Client: The target is a bacterial DinB family protein.

Target sequence: MRTELPASGTERDLLTAFLDAQRDAVLRKTEGLTREQLARRLPPSTLTLAGLLNHLALVEDSWFRKNFLGAPPDELWAGIDRETDPDQEFRTALELDPDDLRARYARACARSREVVAGTPSLDQLSARASARTGKRYDLRWVLLHLIEETARHAGHADLLREAIDGTTGG

Starting minibinder: SEESEMQKYIRINNLLNKEEPTEEDLLEALEILEEIKEEFEKNGASEEEIEYYLDALSEAEELLKKFQ

Predicted complex (target, then binder):
């Protein structure tokens, strides 16, 4: 059952609820599938549900842990260089068991929740500048970006899941 | 609970990125960094972990100079 979104609350509460709704959608759409189903493509796209899980885990770690906290990346992503190999996490996802993929993403989300809960203000700037833009972003921006990116990929997951077994709905 | 690694990174970030950190804030960050260093010496550390430690230490020490 999908958690009902609050109709009102603080900015932090609303942003957190909207992001969690998208995280939950990704987890629902990847639940109960075999390795072969998680590797299924919807041509002409090369996207897979396995790849999306691993990619979104990397995105969570990259923004909340690496960029915002300035902390060392999770060991899982040590040595990743998206500049020279932008598809690495999508390929390595195909080598993982379904339970491992889902657990990896869930743990990344839990760690990101710790960051948000432990940060006093949404106005606090990231410890590191973005490699792409050279800018530092506040926690509010990071939350909005994660909502945007996770929601886009949840939509991709909707279509992939429907193609696998006919499951529809968000 | 023993979620201490993430909580240490969060606490250090909060202390060092405050608009006006106090001397006490900076000394607390240094204490946490010493705990991290001890863990690295015991368990080994990646290049990224060593870089984090050295960068955070340098930042804390630079900020602390304003009080000396």
């Amino acid at each position: 059952m999908r958690t009902e979104l609050p109709a009102s609350g603080t900015e932090r509460d609303l942003l957190t609820a909207f992001l969690d709704a998208q995280r939950d959608a990704v987890l629902r759409k990847t639940e109960g599938l075999t390795r072969e189903q998680l590797a299924r493509r919807l041509p002409p796209s090369t996207l897979t549900l396995a790849g999306l899980l691993n990619h979104l885990a990397l995105v969570e770690d990259s923004w909340f842990r690496k960029n915002f906290l300035g902390a060392p990346p999770d060991e899982l992503w040590a040595g990743i260089d998206r500049e020279t190999d932008p598809d690495q996490e999508f390929r390595t996802a195909l080598e993982l068991d379904p339970d491992d993929l889902r657990a990896r993403y869930a743990r990344a989300c839990a760690r990101s929740r710790e960051v948000v809960a432990g940060t006093p203000s949404l106005d606090q700037l990231s410890a590191r500048a973005s490699a792409r833009t050279g800018k530092r972003y506040d926690l509010r921006w990071v939350l909005l970006h994660l909502i945007e990116e996770t929601a886009r990929h949840a939509g991709h997951a909707d279509l992939l899941r429907e193609a696998i077994d006919g499951t529809t709905g968000g | 609970s023993e979620e201490s690694e993430m909580q240490k990174y969060i606490r250090i970030n909060n202390l060092l990125n405050k608009e006006e950190p106090t001397e006490e804030d900076l000394l607390e960050a240094l204490e946490i960094l010493e705990e991290i260093k001890e863990e690295f010496e015991k368990n080994g550390a990646s290049e990224e972990e060593i870089e984090y430690y050295l960068d955070a230490l340098s930042e804390a020490e630079e900020l602390l100079k304003k009080f000396q």

Consultant: Every structure and outcome here is a computed prediction, not a measurement.

Client: The first step gives the binder Q7R and I10G. What happens?

Consultant: The variant is inferior by the score, so the start remains the parent, the design we build on. In the binder's first helix, Q7 hydrogen-bonds to target E114, and I10 nestles against target L69, E114, V115 and G118. Arginine finds no steady partner, and glycine only grazes L69, probably leaving that largely nonpolar patch uncovered.

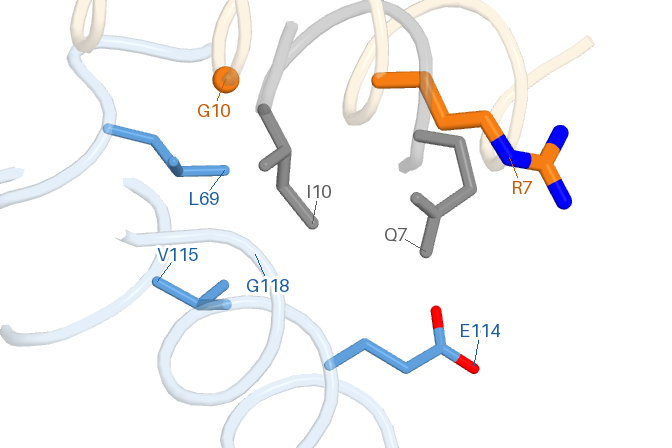
I10G and Q7R beside target L69, E114, V115 and G118, with old side chains gray, new ones orange and target residues blue. Throughout, dashed lines are the polar contacts of just the one model drawn; a bond that most other predictions lack is treated as absent in the text.

Client: What about N13A and N17Q?

Consultant: The modelled interface improves, and this becomes the parent. Alanine keeps the contact with target L69. N17 only brushes target Q124 and A127, whereas glutamine, one carbon longer, rests against both and hydrogen-bonds to target R136. That reach may explain the gain, though neither mutation is tested alone.

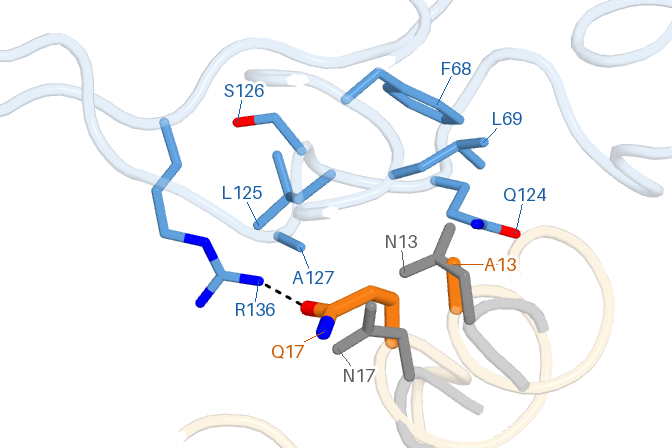
N17Q and N13A near target L69, Q124, A127 and R136.

Client: And M6K with E48K?

Consultant: They are predicted to weaken binding greatly. The parent's M6 lies against target R65 and R111, and its E48 against target P73; the variant cannot be placed reliably. A lysine between two arginines may be repelled.

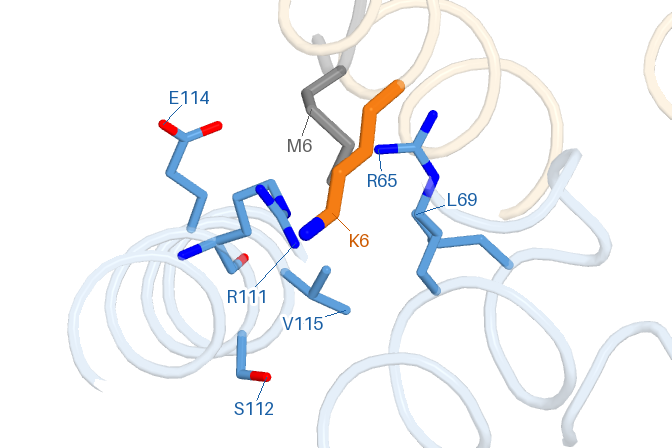
M6K overlaid on the parent's pose, near target R65, L69 and R111.

Client: How do E2K, Y9F, A13L and Q17L fare?

Consultant: By the score, they are far inferior, and no dependable pose emerges. They remove the groups behind binder E2's salt bridge to target R111 and binder Q17's hydrogen bond to target R136, but blame cannot be divided among four mutations.

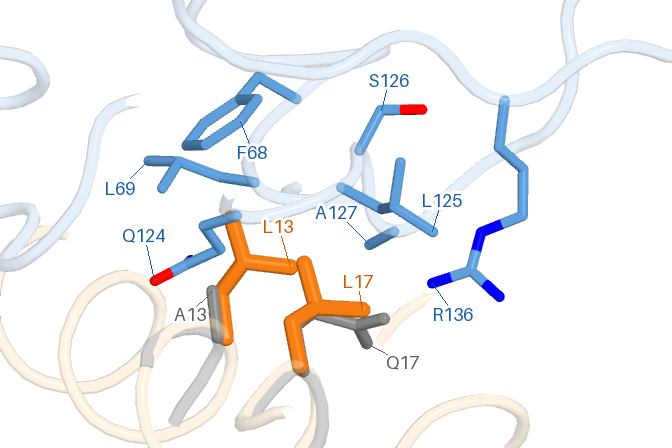
Q17L and A13L overlaid on the parent's pose, near target L69, Q124 and R136.

Client: What comes of A13G and Y52F?

Consultant: The modelled interface deteriorates sharply. Binder position 13 trades its packing against target L69 for a backbone hydrogen bond to target Q124, which loses its bond to binder N14. F52 still covers target G70, A71 and P72. Glycine may loosen the helix, or the tyrosine hydroxyl may matter in ways the contacts miss.

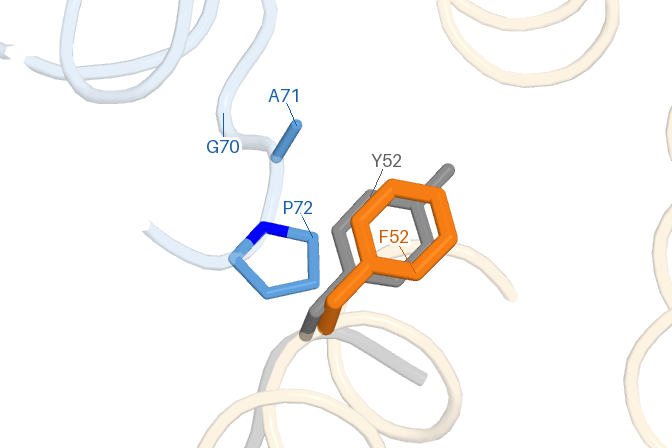
Y52F against target G70, A71 and P72.

Client: Next, E39I and E48Y?

Consultant: The score is essentially level, so the parent stays. Binder position 39 has no steady target contact either way. Y48 keeps target P73 and adds A78, and binder Q7 bonds to target E114, but binder E2 loses its salt bridge. The changes may cancel.

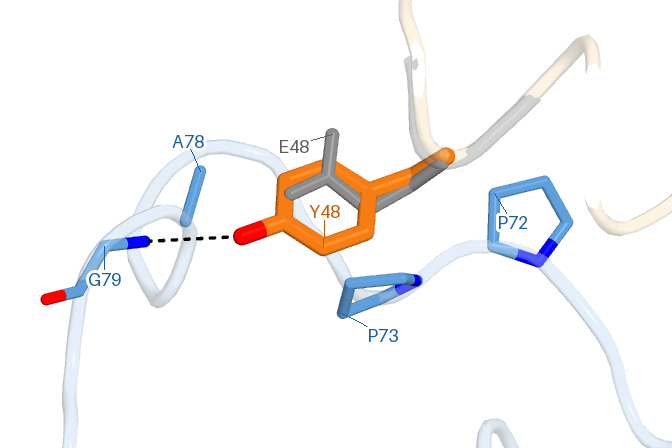
E48Y beside target P73 and A78.

Client: What do E2R and Y52L do?

Consultant: Predicted binding weakens greatly. R2 forms a salt bridge with target E75, but gives up the one to target R111 and sits near the like-charged target R65. Leucine touches target P72 and R128 while losing G70 and A71, suggesting that it covers this loop less well than tyrosine's flat ring.

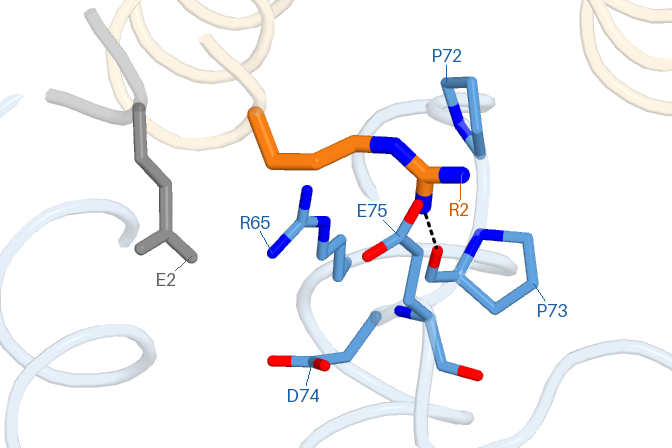
E2R near target R65 and E75, with the parent overlaid on the new pose.

Client: Suppose we combine Y9F, I10F, E49L and Y52F.

Consultant: The result is far inferior by the score, and the binder docks differently. F10 moves to target Q124, S126 and A127, while F52 takes over target R65, L69, R111 and V115. F9 and L49 hardly make contact. Perhaps phenylalanine is too bulky for I10's site.

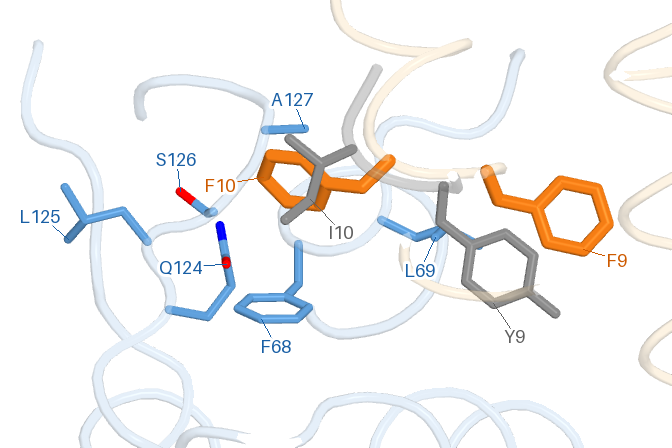
I10F and Y9F near target L69, Q124 and A127, with the parent overlaid on the new pose.

Client: And Q7L with E48F?

Consultant: Predicted binding is about unchanged, and neither is kept. Binder Q7 only skims target E114 in this parent, so leucine has little to lose. F48 adds target A78 to P73 without evident benefit.

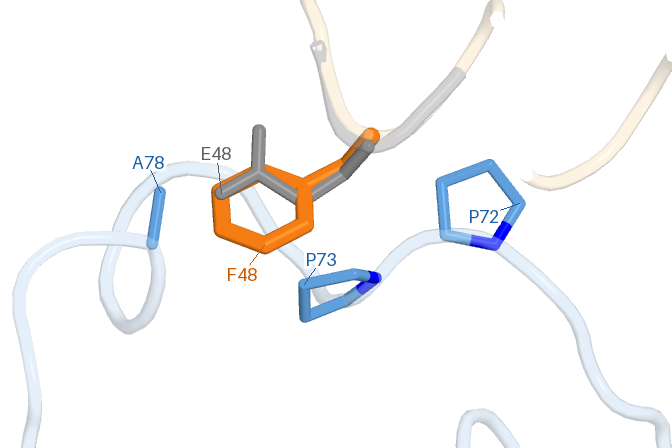
E48F beside target P72, P73 and A78.

Client: How about A13T and N14Y?

Consultant: This step makes the modelled interface deteriorate badly. T13 keeps target L69 and adds a hydrogen bond to its backbone. Y14 still touches target P120, but loses asparagine's hydrogen bonds to target Q124 and the G118 backbone. The small amide probably fits where a long ring cannot.

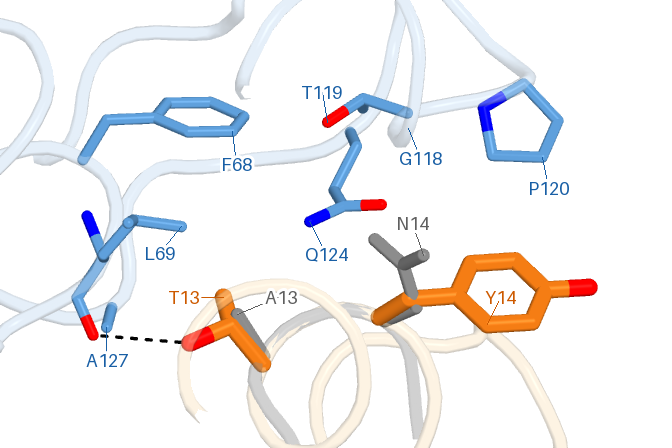
N14Y and A13T among target L69, G118, P120 and Q124.

Client: What follows from M6L and Q7P?

Consultant: Much weaker binding is predicted, with no trustworthy placement. Proline lacks the backbone hydrogen a helix needs, and branched leucine may not copy methionine's fit against target R65 and R111. Either could be responsible.

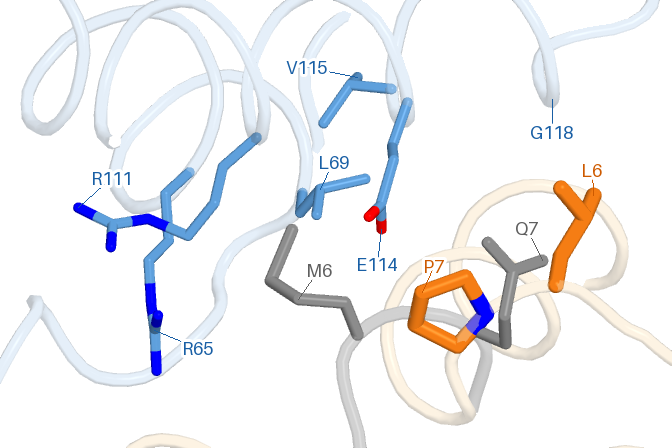
M6L and Q7P overlaid on the parent's pose, near target R65, R111 and E114.

Client: Then E2D and F40Y?

Consultant: This pair is superior by the score and joins the parent. Binder E2 pairs with target R111, whereas the shorter aspartate forms salt bridges with both R65 and R111. Y40 gains only a glancing contact with target P72. The added charge pairing is a plausible cause, though it is not isolated.

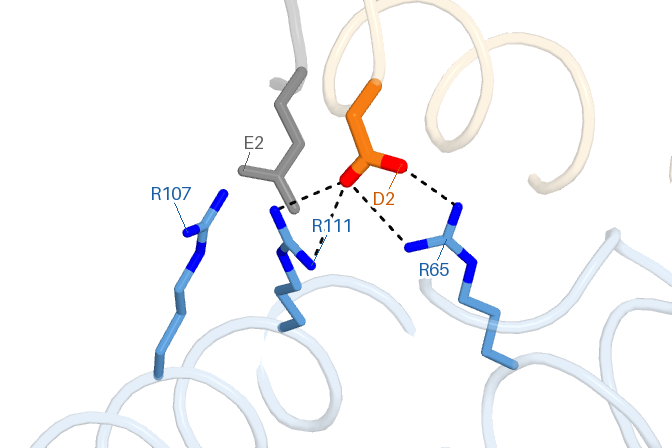
E2D beside target R65, R107 and R111.

Client: What about Q17L with Y52L?

Consultant: The modelled interface deteriorates markedly. L17 still meets target Q124 and A127 but cannot hydrogen-bond to target R136. In this parent, Y52 spans target K66, G70 through P73, and R128; leucine retains only P72 and R128. Both losses probably matter.

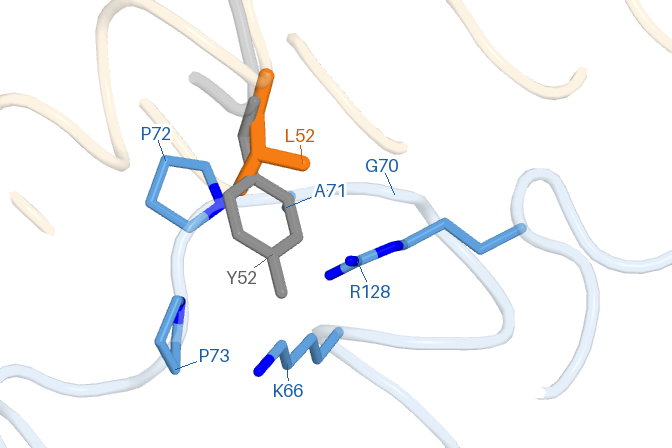
Y52L near target K66, G70, A71, P72, P73 and R128.

Client: And Y9F, N14I, Q17K and E48Q together?

Consultant: They score as far inferior, and the pose is too uncertain to read. Isoleucine cannot make N14's side-chain hydrogen bonds to target G118 and Q124, and K17 would bring positive charge toward target R136. Both are possible causes.

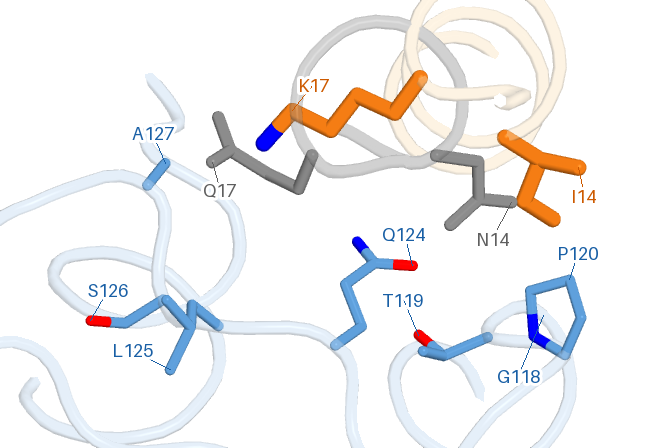
N14I and Q17K overlaid on the parent's pose, near target G118, P120, Q124 and A127.

Client: Where do E3L, Q7M, Q17D and Y52W lead?

Consultant: To a large predicted weakening of binding. L3, M7 and D17 hold no steady contacts, so the hydrogen bonds to target E114 and R136 vanish. Tryptophan keeps only target P72, suggesting that a larger ring is no substitute for tyrosine's shape.

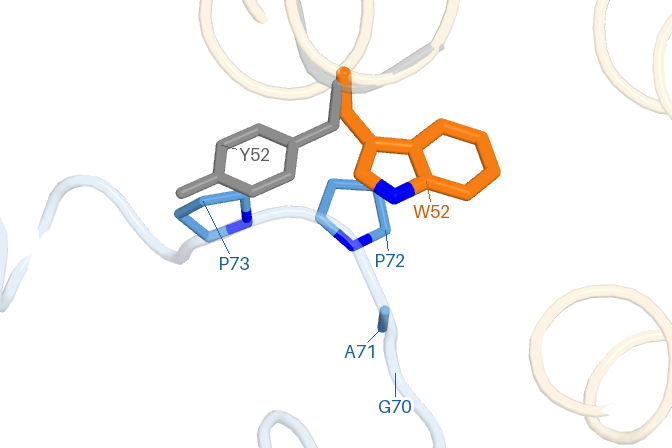
Y52W beside target G70 through P73, with the parent overlaid on the new pose.

Client: What of I10M, E31S, E48Y and E49K?

Consultant: These are predicted to strengthen binding, and all four enter the parent. M10 keeps target L69, V115 and G118, K49 keeps target P72, and S31 has no steady partner. Y48 lies across target P72, P73 and A78 and hydrogen-bonds to the P73 backbone. Binder E5 also gains a salt bridge to target R65, while binder D2 loses its bridge to R111. E48Y appeared earlier in a neutral step, so any benefit from it may depend on context.

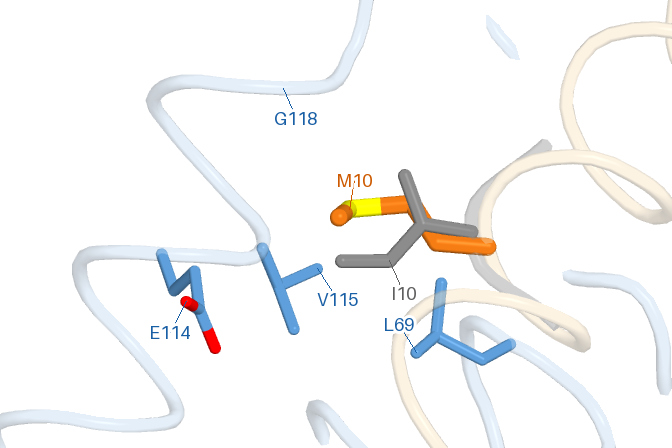
I10M against target L69, E114, V115 and G118.

Client: How do M6N, Y9W, K49I and E59Y compare?

Consultant: They are inferior to the parent by the score. N6 gains hydrogen bonds but loses methionine's nonpolar contacts with target L69 and V115. Y59 gives up E59's salt bridge to target R136, and binder Y48 loses its hydrogen bond. W9 and I49 add target G70 and E75 respectively, apparently too little to compensate.

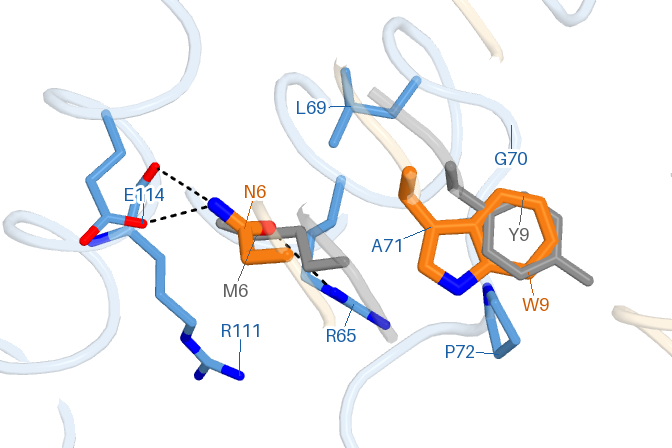
M6N and Y9W near target R65, L69, P72, R111 and E114.

Client: And Y9A with D55E?

Consultant: The modelled interface deteriorates severely. Binder Y9 rests on target A71 and P72, whereas alanine scarcely reaches the target. E55 preserves the salt bridge to target R128, so the missing ring is the likelier cause.

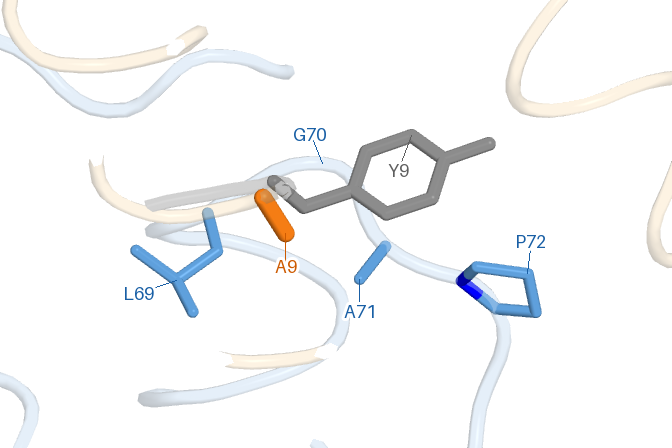
Y9A beside target L69, A71 and P72.

Client: What happens with M6F and A13W?

Consultant: Binding is predicted to weaken substantially. F6 touches the same target residues as methionine. W13 leaves target L69 for the Q124 to A127 stretch, and binder Q17 loses target A127 and its bond to R136. Tryptophan may be crowding out its neighbour one helical turn away.

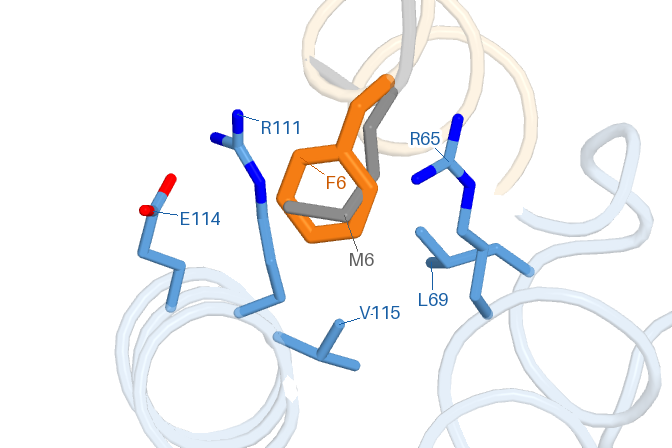
M6F among target R65, L69, R111, E114 and V115.

Client: Which design is best overall?

Consultant: The one carrying E2D, I10M, N13A, N17Q, E31S, F40Y, E48Y and E49K. It is far superior to the start by the score, and its interface is predicted with confidence.

Final sequence: SDESEMQKYMRIANLLQKEEPTEEDLLEALSILEEIKEEYEKNGASEYKIEYYLDALSEAEELLKKFQ

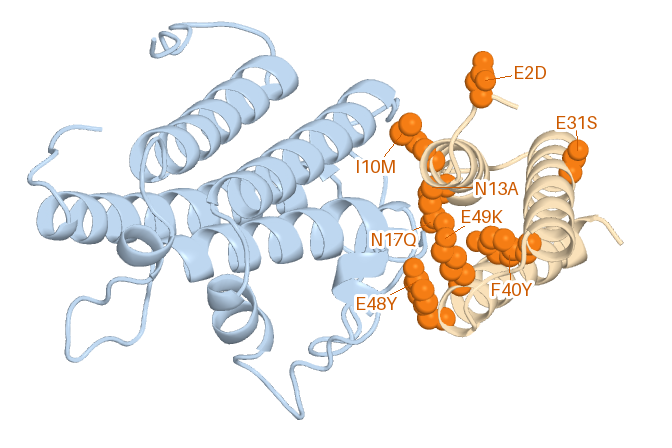
The whole final complex, with the target pale blue, the binder pale orange and side chains that differ from the start as orange spheres.

Client: So what does this target want from a binder?

Consultant: Mutations always came in groups, so single-position preferences are inferences. On the binder's first helix, the predictions favor nonpolar side chains around target L69 and V115: methionine at 6, methionine or isoleucine at 10, and a small alanine at 13. Beside them they favor amides, with N14 bonding to target G118 and Q124, and Q17 to target R136.

Around target P72, they favor tyrosines at binder positions 9 and 52, and less decisively 48. Acidic binder residues suit the target's arginines: E5 with R65, D55 with R128 and E59 with R136.

The predictions argue against positive charge at binder positions 2, 6 or 17, glycine or proline in the first helix, bulky residues at 13 or 14, and replacing Y9, Q17 or Y52.